The target was the DinB-like domain-containing protein from bacteria.

Target sequence: MTWRPVEGMLTLGQLVRHLAQAEMMCQEVVKGHWDLKQLLAVRRDLDLIEATGPAENLMAELALLEVTHRETLELLGTLTDEDLARSMNGLAGRVTLYDVILGLCEHEAHHRGQIVAYLRMLGIEHLSPWGF

Starting nanobody binder, numbered sequentially along its chain: QVQLVESGGGLVQAGGSLRLSCAASGSGFIIRRMGWYRQAPGKQRELVAVISGSGITYYADSVEGRSTISSDNAKNTVYLQLSSLKPEDTAVYYCNAYVLLKGPKMTFPNYWGQGTQVTVSS

Predicted starting complex, target first:
């Protein structure tokens, strides 16, 4: 599905890919492979449509997200309270790994609302974003 | 740059099996996902199967129960074993890799192979 509401917005497929990419980035920060401040600075300056790339097959993007999310849950399940309290530099000061994970949840909620708005614009019936 | 090369296609009788291979080459990347798509004449390209770098898999309904995707991460190679082949499985099979590029952009491009023909005769 390649529909978008207006020029300059992500398509529905790109929104789903973007969610998977955010989880992959979070995984790299959790593993200590990427510096959070550097990652956020790089991602802030990117053209999001270009960085996400074409995402013409929605079912493939949903499969990517499902596989990625299962990986994220397995990784998060290995973390101790001490791991979660580990601090690092964000763009606006020190944050903990717990704060990074909460930020991922907020990012999903933001785009879940956007997805619901897209579905309503397309006239597609959907479940509530809260599951009821 | 990442290059994907498929192999293992060919002509096979209905009820038979094939193993497709896709090897990724190049430098400066980590493979996050590899997958197989197929396109029959006059049809849209469709997903067949996906595997993550950690071995988590997903299968399209059309091949679930008759296909196995697996990987050899040391060789950057993914395999698709298809069994109980039907004439409806006739298509060009494409490998796709979703990679993480290291560098200033920190992007996730995807790459496609050139395709390998699978023909299932009755």
């Amino acid at each position: 599905m390649t529909w978008r509401p207006v020029e300059g917005m992500l398509t529905l497929g790109q929104l789903v890919r973007h969610l998977a990419q955010a989880e992959m980035m979070c995984q790299e920060v959790v593993k200590g492979h990427w510096d959070l401040k550097q990652l956020l600075a790089v991602r802030r300056d990117l053209d999001l449509i270009e960085a996400t790339g074409p995402a013409e097959n929605l079912m493939a993007e949903l499969a990517l997200l499902e596989v990625t999310h299962r990986e994220t849950l397995e990784l998060l399940g290995t973390l101790t309270d001490e791991d979660l309290a580990r601090s690092m530099n964000g763009l606006a000061g020190r944050v903990t790994l717990y704060d990074v994970i909460l930020g991922l949840c907020e990012h999903e909620a933001h785009h879940r609302g956007q997805i619901v708005a897209y579905l309503r614009m397309l006239g597609i019936e959907h479940l509530s974003p809260w599951g009821f | 740059q990442v290059q994907l090369v498929e192999s293992g296609g060919g002509l096979v009788q209905a009820g038979g099996s094939l193993r497709l291979s896709c090897a990724a080459s190049g430098s400066g990347f980590i493979i996050r996902r590899m997958g197989w798509y197929r396109q029959a004449p006059g049809k849209q390209r469709e997903l067949v199967a996906v595997i993550s770098g950690s071995g988590i898999t997903y299968y399209a309904d059309s091949v679930e129960g008759r296909s196995t995707i697996s990987s050899d991460n040391a060789k950057n190679t993914v395999y698709l074993q298809l069994s109980s082949l039907k004439p409806e499985d006739t298509a060009v099979y494409y490998c796709n890799a979703y990679v993480l590029l290291k560098g200033p952009k920190m992007t996730f491009p995807n790459y496609w192979g050139q395709g390998t023909q699978v023909t299932v005769s009755s």

All structures and outcomes described here were predicted by computation, and none was checked by experiment.

## Candidate 1: R32F and P104A

R32F in the binder's CDR1, combined with P104A in CDR3, was disfavored by the calculation. R32 had formed salt bridges with target E28 and E71 and a hydrogen bond to Q27, whereas phenylalanine kept only the contact with M24. P104 had merely grazed target V42. Removing a positive charge beside two glutamates was a plausible cause, though the edits were not separated. Neither was kept.

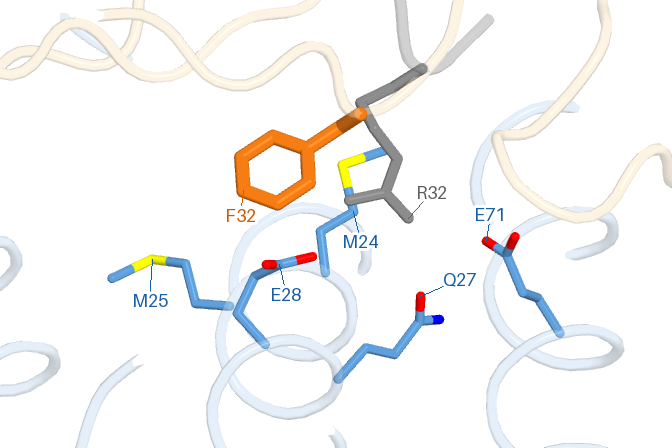
R32F beside target M24, Q27, E28 and E71, with the old side chain in gray, the new one in orange and target residues in blue. Dashes in these pictures mark polar contacts in a single prediction; the text counts only contacts that most of the models share.

## Candidate 2: S54R and Y58M

With the CDR2 edits S54R and Y58M, the design was expected to be a weaker binder. Position 54 exchanged its hydrogen bond to target E71 for packing there and a salt bridge to E74. M58 reached target A63 and E66, as tyrosine had. Either the lost hydrogen bond or the missing ring may have outweighed the new charge pair, and the starting design stayed in place.

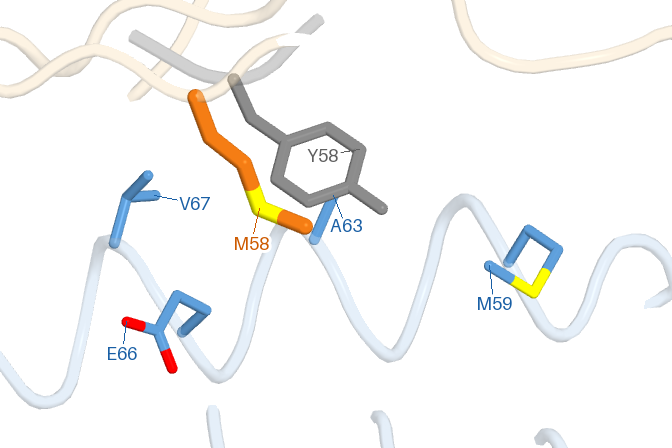
Y58M with target M59, A63, E66 and V67.

## Candidate 3: F108Y

The calculation disfavored F108Y in CDR3, and it was dropped. Tyrosine preserved the ring's contacts with target M24 and M25 and added W34, so the contacts alone did not explain the result. A hydroxyl may have been costly to bury in such greasy surroundings.

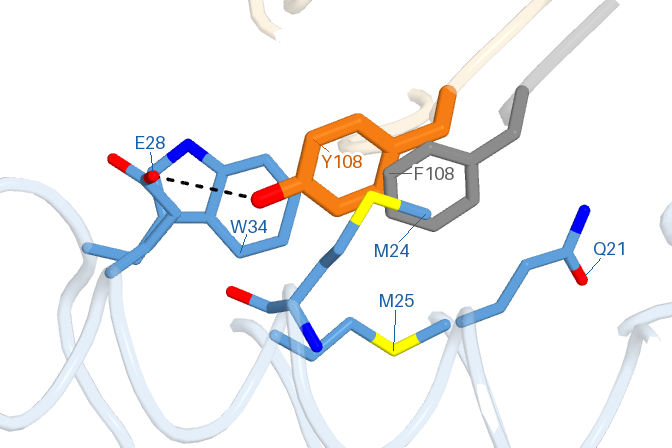
F108Y among target Q21, M24, M25, E28 and W34.

## Candidate 4: S52A

S52A in CDR2 left the prediction essentially unchanged and was not adopted. Alanine still rested against target E71 but could not hydrogen-bond to it. That bond appeared dispensable, perhaps because binder R33 and S54 also engaged this glutamate.

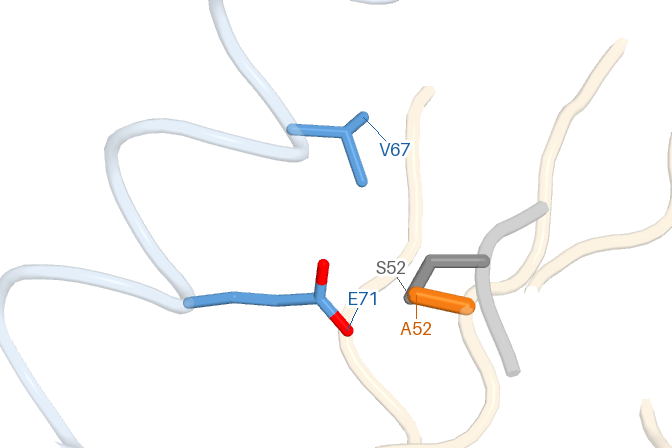
S52A next to target V67 and E71.

## Candidate 5: Y58W and P109Y

Y58W in CDR2 and P109Y in CDR3 gave what was expected to be a stronger binder, and this became the best design so far. Y58 had lain against target A63 and E66, while tryptophan covered A63 and V67, a more nonpolar patch suited to its broad ring. Binder S54 also gained a backbone-mediated hydrogen bond with target E71. Position 109 had no lasting target contact before or after, which pointed toward W58 without isolating it.

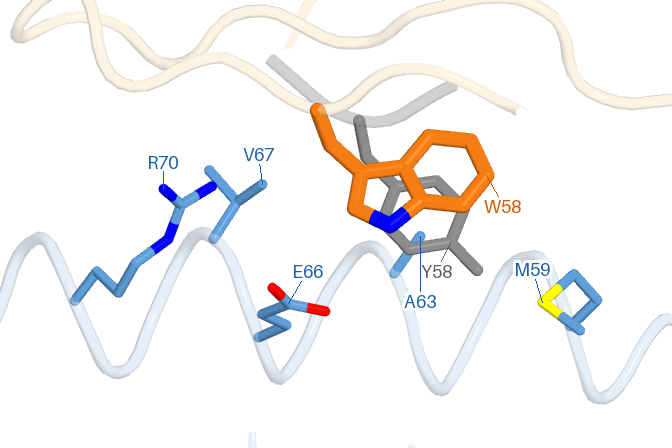
Y58W with target M59, A63, E66, V67 and R70.

## Candidate 6: R32V, I56T and Y98S

Together, R32V, I56T and Y98S, one in each CDR, were disfavored by the calculation and discarded. V32 still touched target M24 but lost both salt bridges and the bond to Q27. T56 met target V67, R70 and E71 as isoleucine had, with less nonpolar surface. S98 gave up tyrosine's contact with target M24 and its hydrogen bond to Q21. Any of these could have contributed, and new contacts from binder R33 and R45 evidently did not compensate.

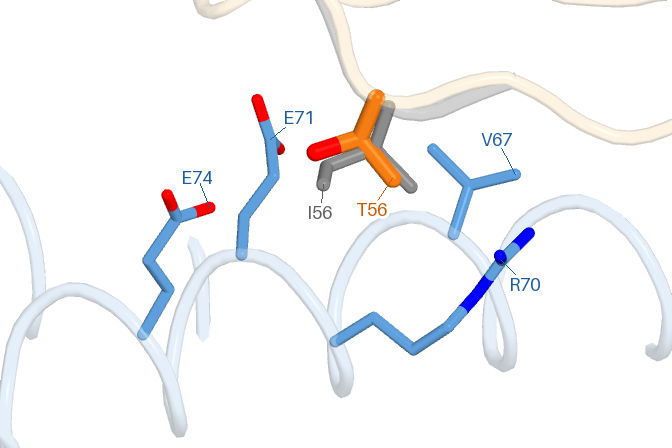
I56T against target V67, R70, E71 and E74.

## Candidate 7: G53T and T57S

The CDR2 pair G53T and T57S was roughly neutral in the calculation and was not carried forward. Position 53 only brushed target E71 with either residue. The hydrogen bond between position 57 and target R70 involved the backbone and survived, which may explain why losing threonine's methyl group seemed to matter little.

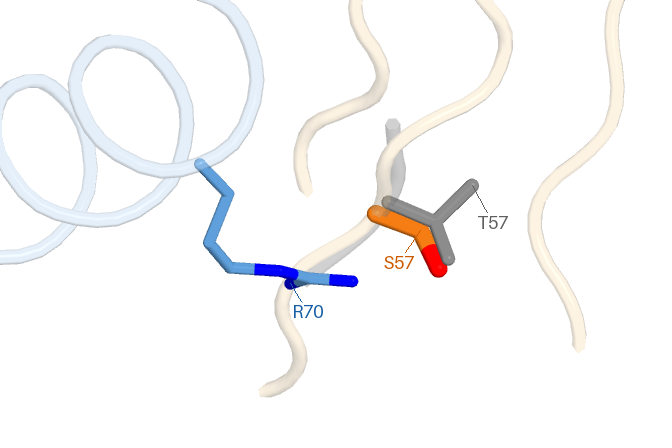
T57S beside target R70.

## Candidate 8: R32K

R32K alone was favored by the calculation and joined the best design so far. Lysine kept the contact with target M24, the hydrogen bond to Q27 and the salt bridge to E28, and it remained near the like-charged K31. It lost the bridge to target E71, so no added contact accounted for the gain. A positive group paired with E28 appeared sufficient, and the slimmer side chain may have fitted more easily.

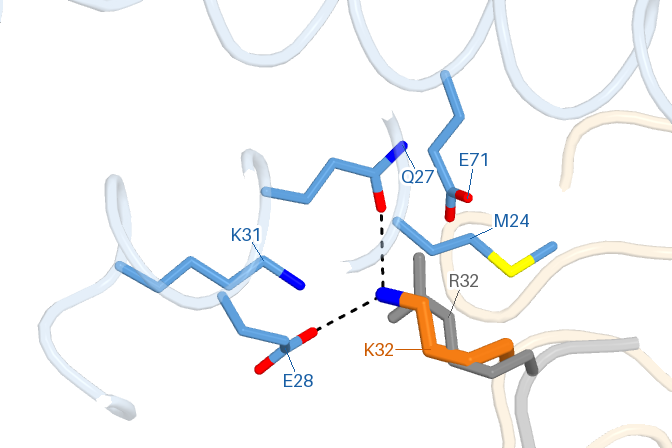
R32K with target M24, Q27, E28, K31 and E71.

## Candidate 9: Y98L

Y98L in CDR3 made no clear difference to the prediction, so tyrosine stayed. Leucine preserved the contact with target M24 while giving up the hydrogen bond to Q21. This suggested that nonpolar cover for the methionine was the more useful role of position 98.

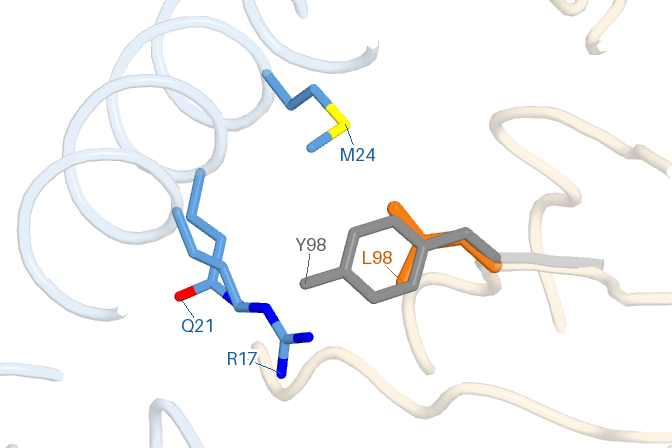
Y98L near target R17, Q21 and M24.

## Candidate 10: V50I, S54V and N110S

A weaker binder was expected from V50I and S54V in CDR2 with N110S in CDR3, and all three were set aside. The longer I50 shifted from target L64 to A63 and V67. V54 still touched target E71, but both of serine's hydrogen bonds there vanished, leaving a nonpolar group beside a carboxylate. N110 had been only marginally in contact with target R17. The CDR2 edits were the likelier causes, in unknown proportion.

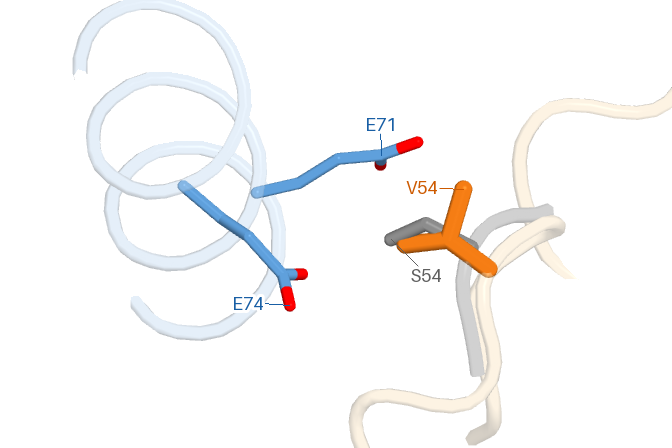
S54V beside target E71 and E74.

## Candidate 11: Y98L, P104G and K105G

The calculation favored Y98L combined with P104G and K105G, all in CDR3, and this became the best design so far. L98 again kept target M24 and lost Q21, while the glycines gave up only faint contacts with V42. Binder M106 gained a contact with target D35, and framework R45 a backbone-mediated hydrogen bond with N57, although binder K32 lost its bond to Q27. Since Y98L alone had been neutral, the glycines probably mattered, alone or with leucine, perhaps by letting the loop settle differently.

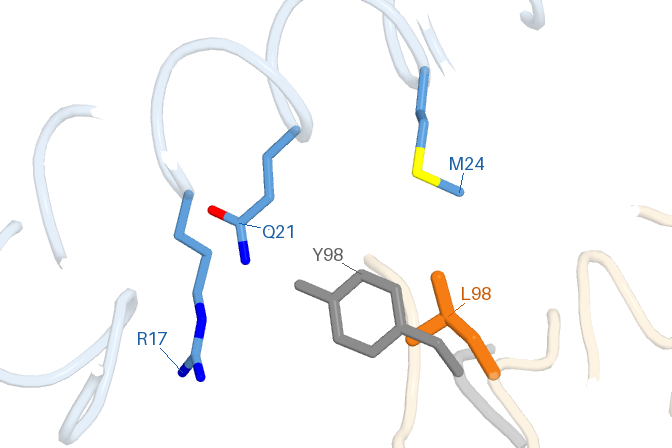
Y98L with target R17, Q21 and M24.

## Candidate 12: K32D

K32D was expected to be a much weaker binder and was rejected. Lysine's salt bridge to target E28 gave way to a negative charge close to both E28 and E71, and binder F108 also lost contact with E28. Repulsion from the glutamates apparently far outweighed any relief from removing a positive charge near target K31.

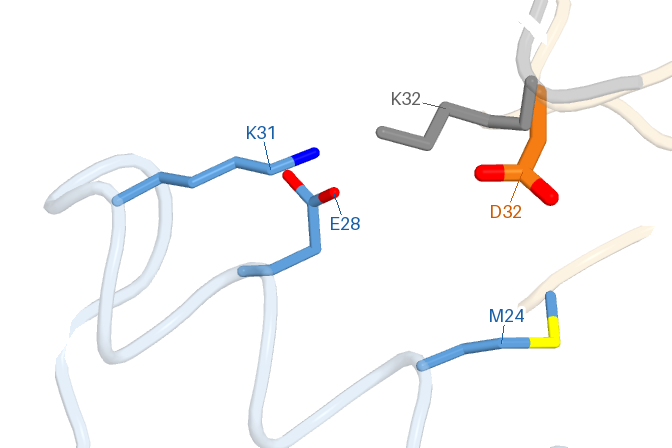
K32D near target M24, E28 and K31.

## Candidate 13: V50D and W58V

The CDR2 pair V50D and W58V was strongly disfavored by the calculation and was not kept. The complex could not be modelled reliably, so the new contacts were unknown. Previously, V50 had rested on target L64 and V67, and W58 on A63 and V67. Putting a charge against this nonpolar patch while removing a large ring could have undermined it from two sides.

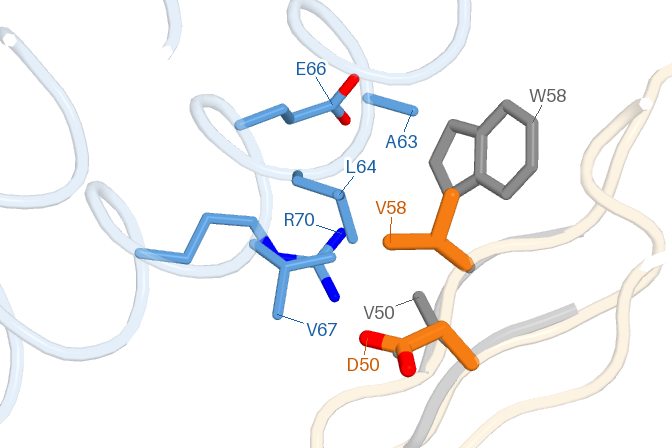
V50D and W58V laid onto the earlier design's pose, with target A63, L64, E66, V67 and R70.

## Candidate 14: I56W

For I56W in CDR2, the expectation was a weaker binder, and isoleucine was retained. Tryptophan still touched target R70 and E71 and made a hydrogen bond to E74, but it left V67. Binder T57 lost its bond to target R70, and binder W58 also came away from V67. The bulky ring seemed to disturb its neighbors more than the new bond could repay.

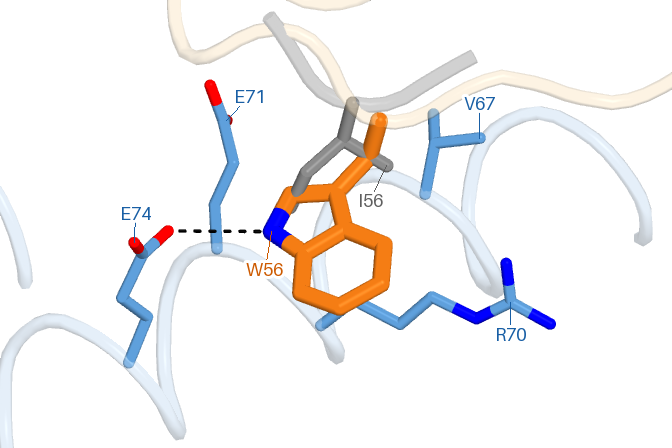
I56W with target V67, R70, E71 and E74.

## Candidate 15: W58V

On its own, W58V was heavily disfavored by the calculation, so tryptophan stayed. Valine still reached target A63 and V67 and added E66, while binder R33 gained contacts with V67 and T68. However, binder L47, M106 and F108 lost contact with target L64, D35 and E28, respectively. The small side chain presumably covered far less of the helix, and the result showed that this edit could do serious harm without V50D.

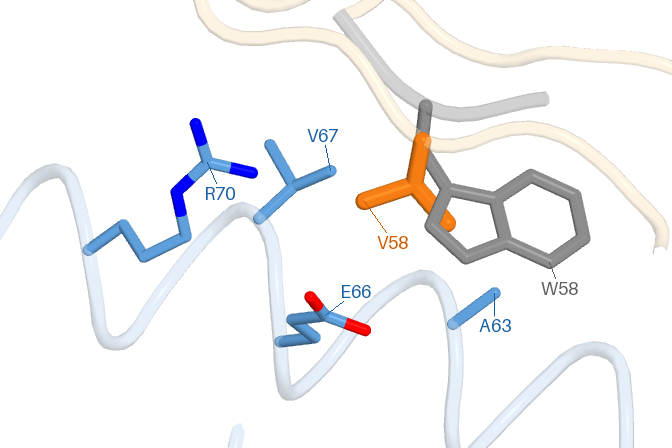
W58V against target A63, E66, V67 and R70.

## Candidate 16: V50I and T107Y

V50I in CDR2 with T107Y in CDR3 was expected to be a far weaker binder, and neither edit was adopted. I50 again traded target L64 for A63 while touching V67. T107 had only skimmed target W34, whereas tyrosine lay against target L46. Binder R33, L47, M106 and F108 showed the same gains and losses as with W58V, hinting at a similar shift in pose. Both candidates containing I50 had fared worse, but neither isolated it.

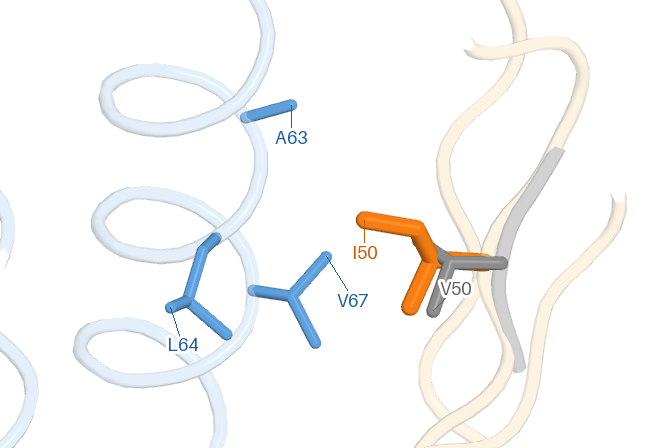
V50I with target A63, L64 and V67.

## Overall best design

The overall best was candidate 11, which carried R32K, Y58W, Y98L, P104G, K105G and P109Y. It had a confidently modelled interface and was expected to be a much stronger binder than the starting design.

Final sequence: QVQLVESGGGLVQAGGSLRLSCAASGSGFIIKRMGWYRQAPGKQRELVAVISGSGITWYADSVEGRSTISSDNAKNTVYLQLSSLKPEDTAVYYCNALVLLKGGGMTFYNYWGQGTQVTVSS

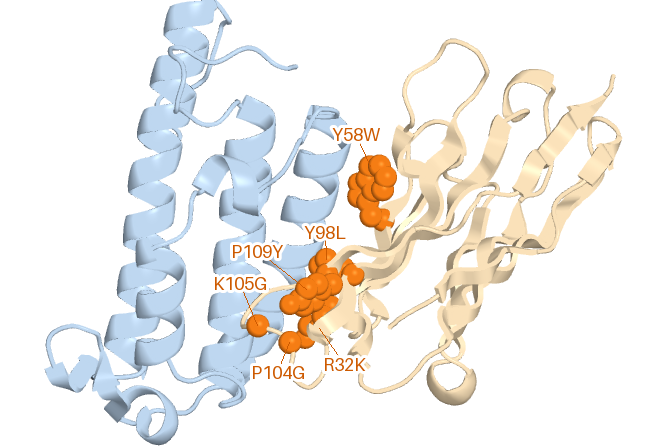
The whole final complex, with the target in pale blue, the binder in pale orange and side chains that differ from the start as orange spheres.

## What the target wants from a binder

The predictions favored nonpolar cover for the target helix bearing A60, A63, L64 and V67, supplied by binder L47, V50, I56 and W58. Size mattered by position: a large aromatic was preferred at 58, but isoleucine beat tryptophan at 56. Valine remained the best-supported choice at 50, although its replacements came only in combination.

At the acidic edge, the predictions favored a positive residue at binder position 32 facing target E28, with lysine ahead of arginine. Serine at 54, hydrogen-bonded to target E71, appeared worth keeping, while the corresponding bond from 52 was dispensable.

In CDR3, binder L98, L100, M106 and F108 covered the target's M24, M25, W34 and L39, though 100 and 106 were never varied. Leucine or tyrosine served at 98, phenylalanine was preferred at 108, and glycines at 104 and 105 were favored alongside L98.

The calculations argued most clearly against a negative charge at binder position 32 and a small side chain like valine at 58, and also against tryptophan at 56 or a hydroxyl on the ring at 108. With less certainty, they discouraged charge or extra bulk at 50, arginine or valine at 54, and tyrosine at 107.